The target was a BON domain-containing protein from a Bryobacteraceae bacterium. Its site combined a charged helical face with neighbouring strands and loops.

Target sequence: MRSLTVLLLGAALSTGVAAQSSDDGRITDEVRRRLAGDPDVKCGACEVDTVNGIVTIRGTVDKEKFRAKAEKLAKKVKGVKGITNELKVKNPL

Starting binder, a 113-residue nanobody: QVQLQESGGGLVQPGGSLRLSCAASGTLSSKYDLGWYRQAPGKERELVASIYPTGRTSYAESVEGRFTISRDNVKNTLYLQMNSLKPEDTAMYYCRDSETDSWGQGTQVTVSS

Predicted structure:
Amino acid sequence: MRSLTVLLLGAALSTGVAAQSSDDGRITDEVRRRLAGDPDVKCGACEVDTVNGIVTIRGTVDKEKFRAKAEKLAKKVKGVKGITNELKVKNPL
Amino acid sequence: QVQLQESGGGLVQPGGSLRLSCAASGTLSSKYDLGWYRQAPGKERELVASIYPTGRTSYAESVEGRFTISRDNVKNTLYLQMNSLKPEDTAMYYCRDSETDSWGQGTQVTVSS
């Protein structure tokens, strides 16, 4: 009677829960540090999240080239498997 | 490296529509953003639309509600549907794969009466 729950857990492995890697916390901290410390990006208030090696960056930068630089800085962190770059340019000129 | 080629640009009247295509020689990234950028004469290149690894999309404020980014993984192609075009949309349009930092050659969009 309760065996159905075990089978549903097996089937649910592909569907309802984002897996966290053991390294996501370190990646987040290192990305945050690199973004906050960069004199161009200056992203101390930027949000950084990592799920299974995929880094999401949100916030605002001054120029498109700084948005691109933030992505390059994050790519350098060991363990990064992908990036979702949601930074906005507050002064597009 | 993935080679990208834009097409679908042209001359169109204000209020018109165009669909840009970006064909890739290899597999477009599933782990990094794909995006459309534009550059008008005398201006910096700006991000117009992004599609993220999650499938979510994001748009520049100036094009939100008028432009739609999409991808076709079977055809290995990125699209930009541009509706309600305005003269200020006139620019060279580029696609980009953020994983390889690959850019296309660009396709010209000109909105003029």
């Amino acid at each position: 009677m309760r065996s159905l729950t075990v089978l549903l857990l097996g089937a649910a492995l592909s569907t309802g829960v984002a897996a966290q890697s053991s390294d996501d916390g370190r990646i987040t901290d290192e990305v945050r540090r690199r973004l906050a410390g960069d004199p161009d990006v200056k992203c101390g208030a930027c949000e950084v999240d990592t799920v299974n090696g995929i880094v999401t960056i949100r916030g605002t930068v001054d120029k498109e080239k700084f948005r691109a630089k933030a992505e390059k800085l994050a790519k350098k962190v060991k363990g990064v498997k992908g990036i979702t770059n949601e930074l906005k340019v507050k002064n597009p000129l | 490296q993935v080679q990208l080629q834009e097409s679908g640009g042209g001359l169109v009247q204000p209020g018109g529509s165009l669909r840009l295509s970006c064909a890739a020689s290899g597999t477009l990234s599933s782990k990094y953003d794909l995006g459309w950028y534009r550059q008008a004469p005398g201006k910096e290149r700006e991000l117009v639309a992004s599609i993220y690894p999650t499938g979510r999309t994001s748009y520049a404020e100036s094009v939100e509600g008028r432009f739609t980014i999409s991808r076709d993984n079977v055809k290995n192609t990125l699209y930009l549907q541009m509706n309600s075009l305005k003269p200020e949309d006139t620019a060279m349009y580029y696609c980009r794969d953020s994983e390889t930092d690959s850019w296309g050659q660009g396709t010209q969009v000109t909105v003029s009466s």

Every structure and outcome here was a computed view of the interface, not a measurement. Numbering ran sequentially along each chain. All swaps were in the binder, and each step was compared with the parent, the best design up to then.

## Step 1

Tyr52Asp and Arg56Asn changed CDR2, where Tyr52 lay against target Thr84 and Glu86, and Arg56 formed a salt bridge with Glu86. The pair was predicted to hurt binding badly. No reliable pose emerged. Removing a ring and a positive charge while adding an acid near Glu86 probably turned attraction into repulsion.

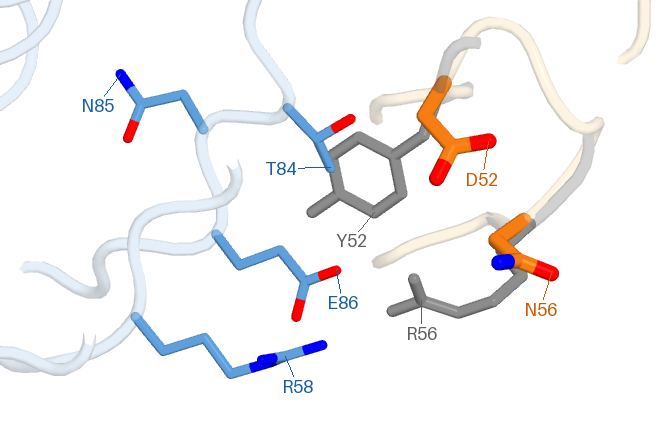
Tyr52Asp and Arg56Asn on the parent's pose near target Thr84 and Glu86, with old side chains gray, new ones orange and target residues blue. These views use one predicted model apiece and draw its polar contacts as dashes; only those that persist from model to model count as bonds in the text.

## Step 2

Lys31Pro, Tyr32Phe and Arg56Leu came together. In CDR1, Lys31 touched target Ile54 and hydrogen-bonded backbone to backbone with Ile83, while Tyr32 rested on target Lys75, Lys81, Gly82 and Ile83. Arg56 paired with target Glu86. Following these swaps, predicted binding was greatly reduced, and placement became uncertain. Proline cannot donate a backbone hydrogen bond and leucine cannot form a salt bridge, so either may have contributed.

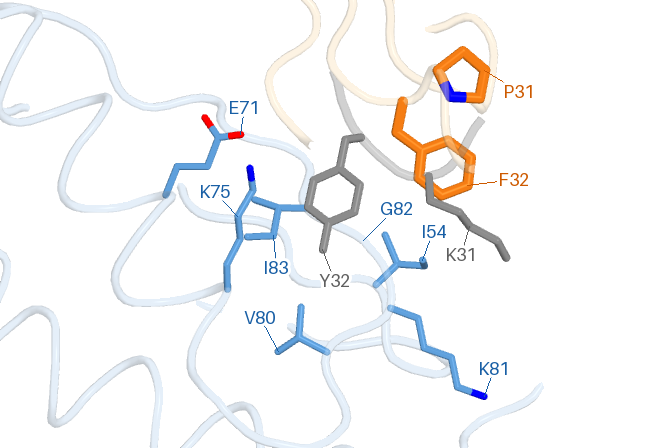
Tyr32Phe and Lys31Pro on the parent's pose, near target Ile54, Lys75 and Ile83.

## Step 3

Tyr52Phe removed the hydroxyl from the ring lying on target Thr84 and Glu86. It kept modelled affinity about the same, and was not carried forward. Phenylalanine touched the same residues, suggesting that the hydroxyl added little.

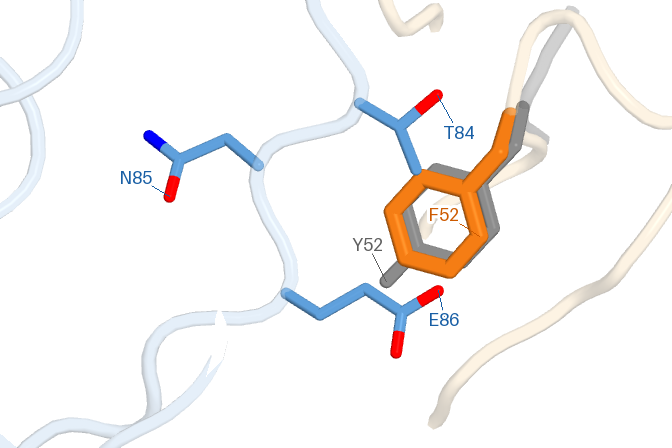
Tyr52Phe beside target Thr84, Asn85 and Glu86.

## Step 4

Tyr32Phe was joined by Asp33Ser and Arg96Val. Tyr32 met target Lys75 and Lys81 through Ile83; Asp33 touched target Thr84 and hydrogen-bonded to the Asn85 backbone. In CDR3, Arg96 formed a salt bridge with target Glu71, close to the positive Arg67 and Lys75. The variant was computed to be affinity-lowering, with no dependable pose. Losing the polar contacts of Asp33 or Arg96 was a plausible cause.

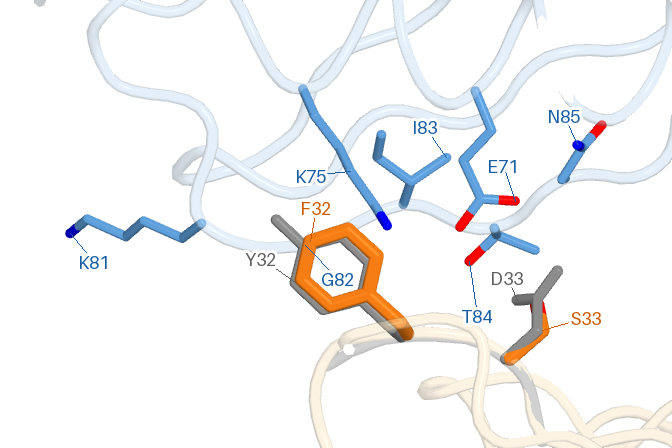
Tyr32Phe and Asp33Ser near target Lys75, Ile83, Thr84 and Asn85.

## Step 5

Ser98Asp replaced a CDR3 serine that hydrogen-bonded to target Glu71 through its side chain and to Lys75 through its backbone. Under this swap, predicted affinity moved sharply downward. The new contacts were unresolved, but a larger, negative side chain probably sat poorly beside Glu71.

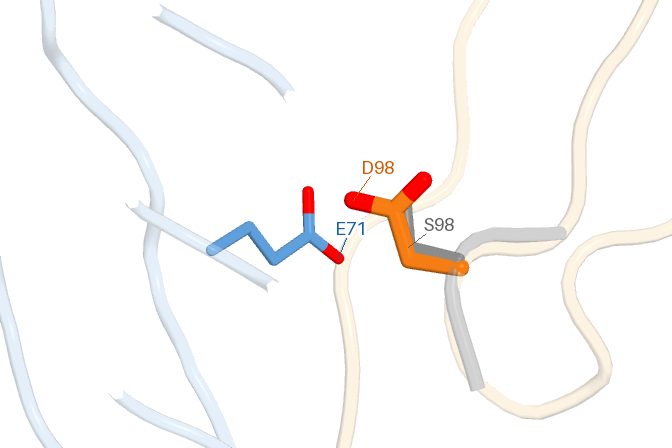
Ser98Asp on the parent's pose beside target Glu71.

## Step 6

Tyr32Trp enlarged the ring nestled against target Lys75 and Lys81 through Ile83. It seemed to hurt modelled binding, and the binder could not be placed with confidence. The indole may have been too bulky for this patch.

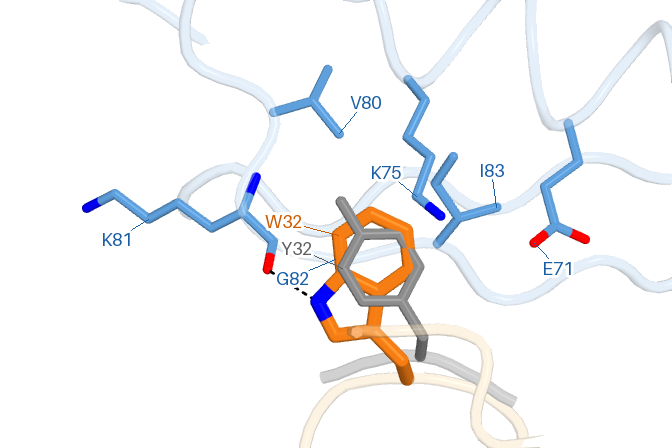
Tyr32Trp among target Lys75, Lys81, Gly82 and Ile83.

## Step 7

Tyr32His put a smaller, more polar ring on the same target patch. Following it, predicted binding was strongly reduced, leaving no trustworthy pose. Histidine probably offered too little nonpolar surface for target Ile83 and the lysines' carbon chains.

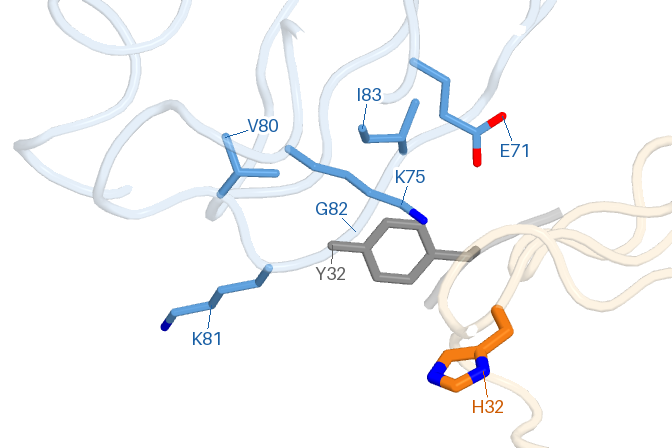
Tyr32His on the parent's pose near target Lys75, Lys81 and Ile83.

## Step 8

Tyr52Arg, Arg96Tyr and Glu99Trp were combined. Tyr52 covered target Thr84 and Glu86, Arg96 paired with target Glu71, and Glu99 in CDR3 only grazed target Lys75. Together they lowered expected affinity steeply. With no settled pose, the lost ring, lost salt bridge and added bulk all remained possible causes.

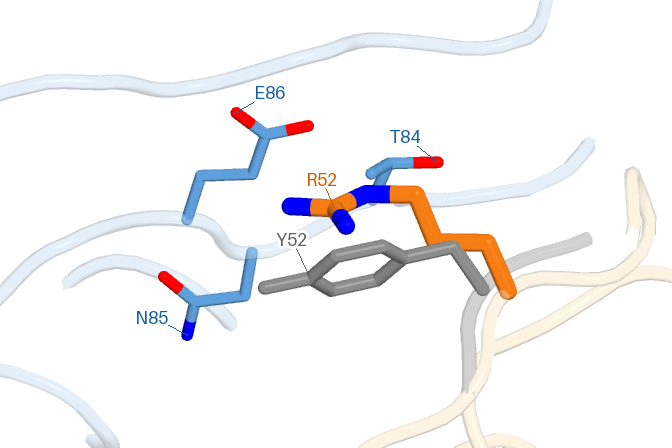
Tyr52Arg on the parent's pose beside target Thr84, Asn85 and Glu86.

## Step 9

Tyr32Ala deleted the ring that contacted target Lys75 and Lys81 through Ile83. The variant was predicted to be strongly affinity-lowering, and its position was uncertain. A methyl group presumably could not span the surface the ring had covered.

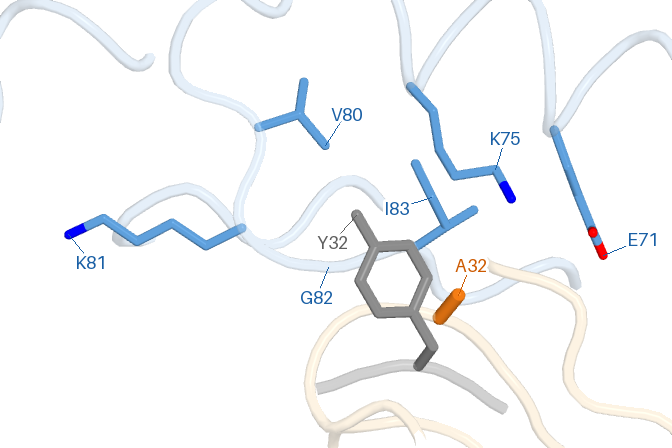
Tyr32Ala near target Lys75, Lys81, Gly82 and Ile83.

## Step 10

Tyr32Ser replaced that same ring, while Ser98Gln lengthened the residue bonded to target Glu71 and Lys75. Under these swaps, computed affinity fell a long way, and no clear pose remained. Ring loss could have sufficed, as with alanine, though glutamine may also have crowded the target helix.

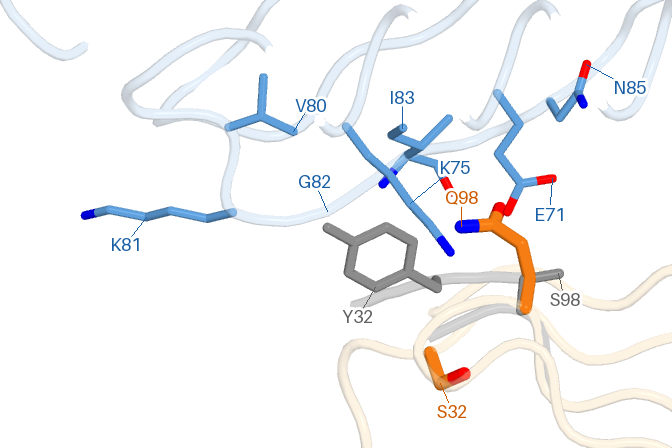
Tyr32Ser and Ser98Gln on the parent's pose near target Glu71, Lys75 and Ile83.

## Step 11

Ser98Ala removed the hydroxyl that hydrogen-bonded to target Glu71. It was predicted to help binding greatly, and the variant became the parent. Ala98 kept the backbone bond to target Lys75. Binder Arg96 no longer sat close to that lysine's like charge, although binder Asp33 now lay near the acidic target Glu71. A small nonpolar group may have fitted the helix without the cost of stripping water from a hydroxyl, but the contacts did not fully explain the gain.

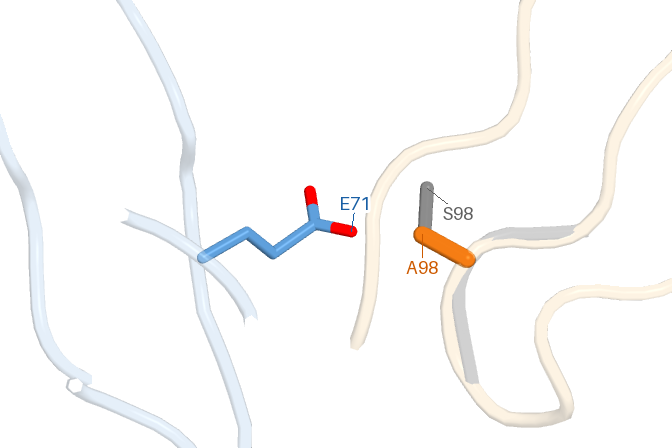
Ser98Ala beside target Glu71.

## Step 12

Lys31Ile, Tyr32Phe and Asp33Glu altered CDR1. In the new parent, Lys31 touched target Ile54 and Lys81 and bonded to the Ile83 backbone, and Tyr32 held its usual patch. Asp33 met target Thr84 and Asn85, bonding to the latter's backbone. Following the swaps, modelled binding was much reduced, without a reliable pose. The longer glutamate may have missed that bond, or branched isoleucine may have disturbed the backbone pairing.

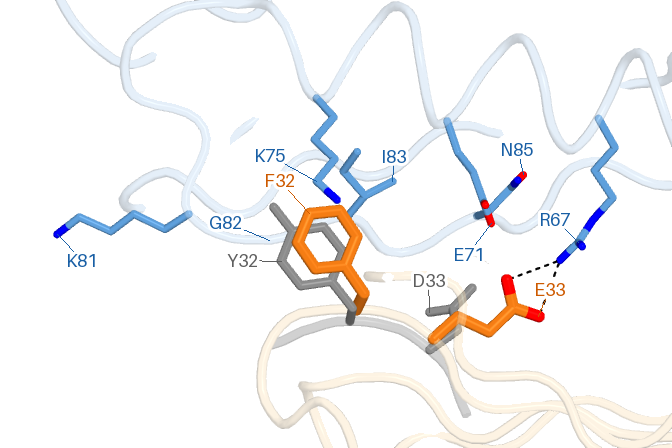
Tyr32Phe and Asp33Glu near target Glu71, Lys75, Ile83 and Asn85.

## Step 13

Asp33Ser shortened the residue bonded to target Asn85, and Tyr52Trp enlarged the ring on target Thr84 and Glu86. The pair lowered predicted affinity severely, and the interface was left undefined. A lost hydrogen bond, an oversized ring or both could have been responsible.

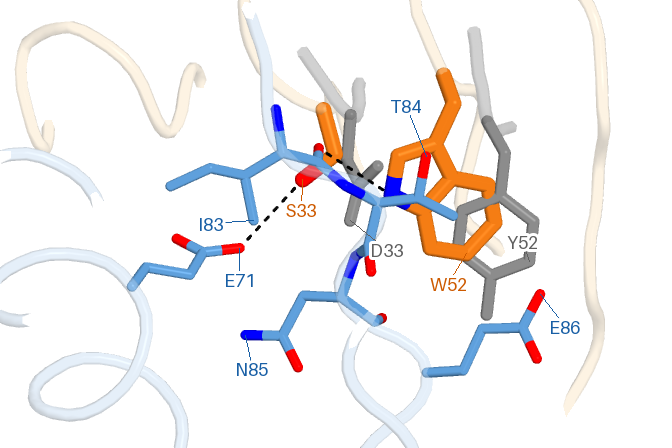
Tyr52Trp and Asp33Ser beside target Thr84, Asn85 and Glu86.

## Step 14

Tyr32Phe took the hydroxyl off the ring against target Lys75 and Lys81 through Ile83, while Arg56Lys changed the partner of target Glu86. The variant was computed to be affinity-enhancing and became the parent. Phe32 kept the same neighbours, and Lys56 kept the salt bridge. These unchanged contacts did not reveal which swap helped, but the result suggested that Tyr32Phe's companions had caused its earlier setbacks.

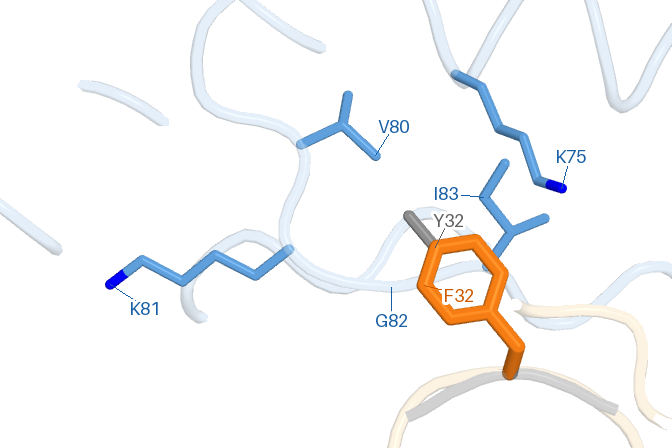
Tyr32Phe among target Lys75, Lys81, Gly82 and Ile83.

## Step 15

Pro53Met replaced a CDR2 proline resting on target Thr84, and Ala98Pro changed the residue whose backbone bonded to target Lys75. Under this pair, expected affinity dropped sharply, and placement was doubtful. Removing one proline and adding another may have reshaped either loop.

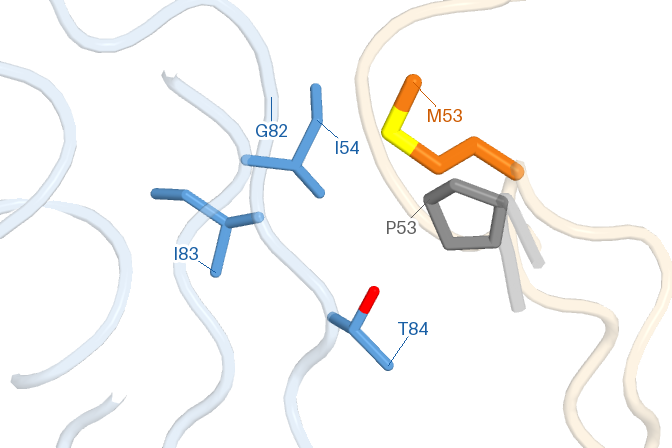
Pro53Met near target Ile54, Ile83 and Thr84.

## Step 16

Lys56Leu removed the charge paired with target Glu86, and Ala98Leu enlarged the residue bonded to target Lys75. The swaps seemed to hurt predicted binding badly, giving no credible pose. The missing salt bridge and crowding at the helix were both likely contributors, though neither was isolated.

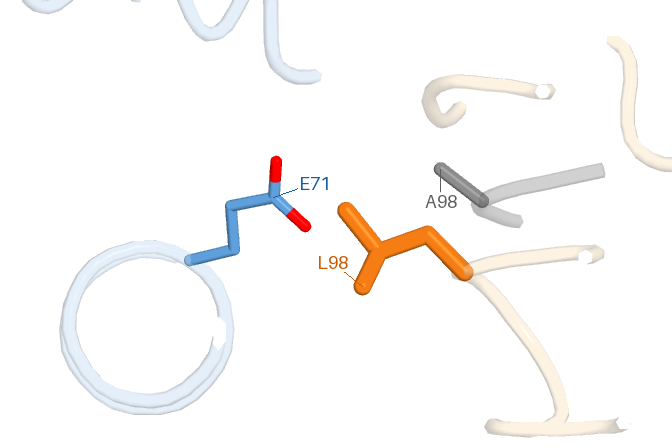
Ala98Leu beside target Glu71.

## Step 17

Lys31Asn, Tyr52Phe and Thr54Asn were made together. Lys31 contacted target Ile54, Lys81 and the Ile83 backbone, and Tyr52 lay on target Thr84 and Glu86. The binder's Thr54, in CDR2, had no lasting target contact. Following the swaps, predicted binding was enhanced, and all three were kept.

Asn31 retained the Ile54 and Ile83 contacts and added a hydrogen bond to the target's Lys81 backbone. Phe52 sat as tyrosine had, and Asn54 still lacked a steady partner. Since Tyr52Phe alone had been neutral in an earlier parent, the new bond was the likeliest explanation, though Thr54Asn could have acted indirectly.

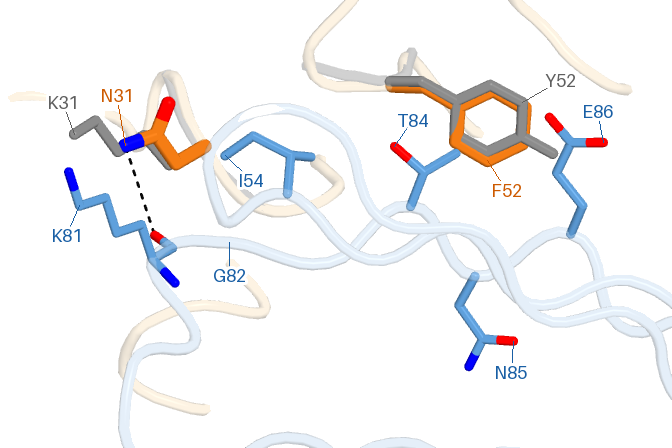
Lys31Asn and Tyr52Phe near target Ile54, Lys81, Thr84 and Glu86.

## Final design

The best design came from step 17 and carried Lys31Asn, Tyr32Phe, Tyr52Phe, Thr54Asn, Arg56Lys and Ser98Ala. It was predicted to bind far better than the start, with a confidently modelled interface.

Final sequence: QVQLQESGGGLVQPGGSLRLSCAASGTLSSNFDLGWYRQAPGKERELVASIFPNGKTSYAESVEGRFTISRDNVKNTLYLQMNSLKPEDTAMYYCRDAETDSWGQGTQVTVSS

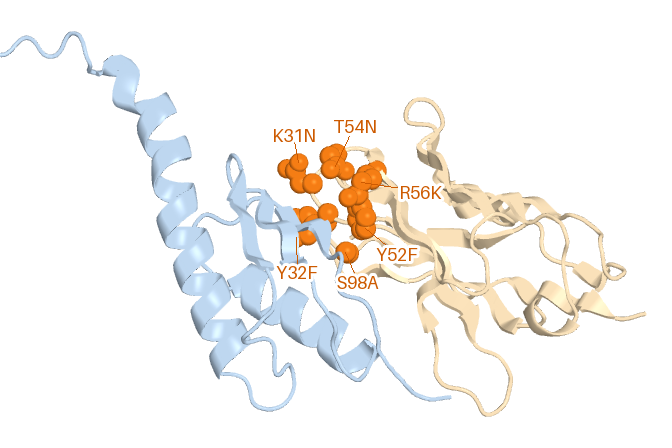
The final complex, with the target pale blue, the binder pale orange and side chains that differ from the start as orange spheres.

## What the predictions favored

Along the target strand, the predictions favored backbone pairing from binder position 31 to target Ile83, with asparagine also reaching the Lys81 backbone. They favored a six-membered aromatic ring at binder positions 32 and 52, Asp33 bonded to target Asn85, and a positive side chain at 56 facing target Glu86. At the helix, alanine at binder position 98 gave the largest isolated gain, while Arg96 paired with target Glu71.

Binder Tyr37 bonded to target Glu64 and Arg67, Pro53 rested on target Thr84, Ser58 bonded to target Lys88, and the Glu99 backbone bonded to target Lys75, but none was tested alone.

The clearest things to avoid were tryptophan, histidine or alanine at binder position 32 and aspartate at 98. Combined swaps argued less directly against other larger residues at 98, uncharged residues at 56, charged or bulkier ones at 52, replacing Asp33 or Arg96, and adding or removing loop prolines.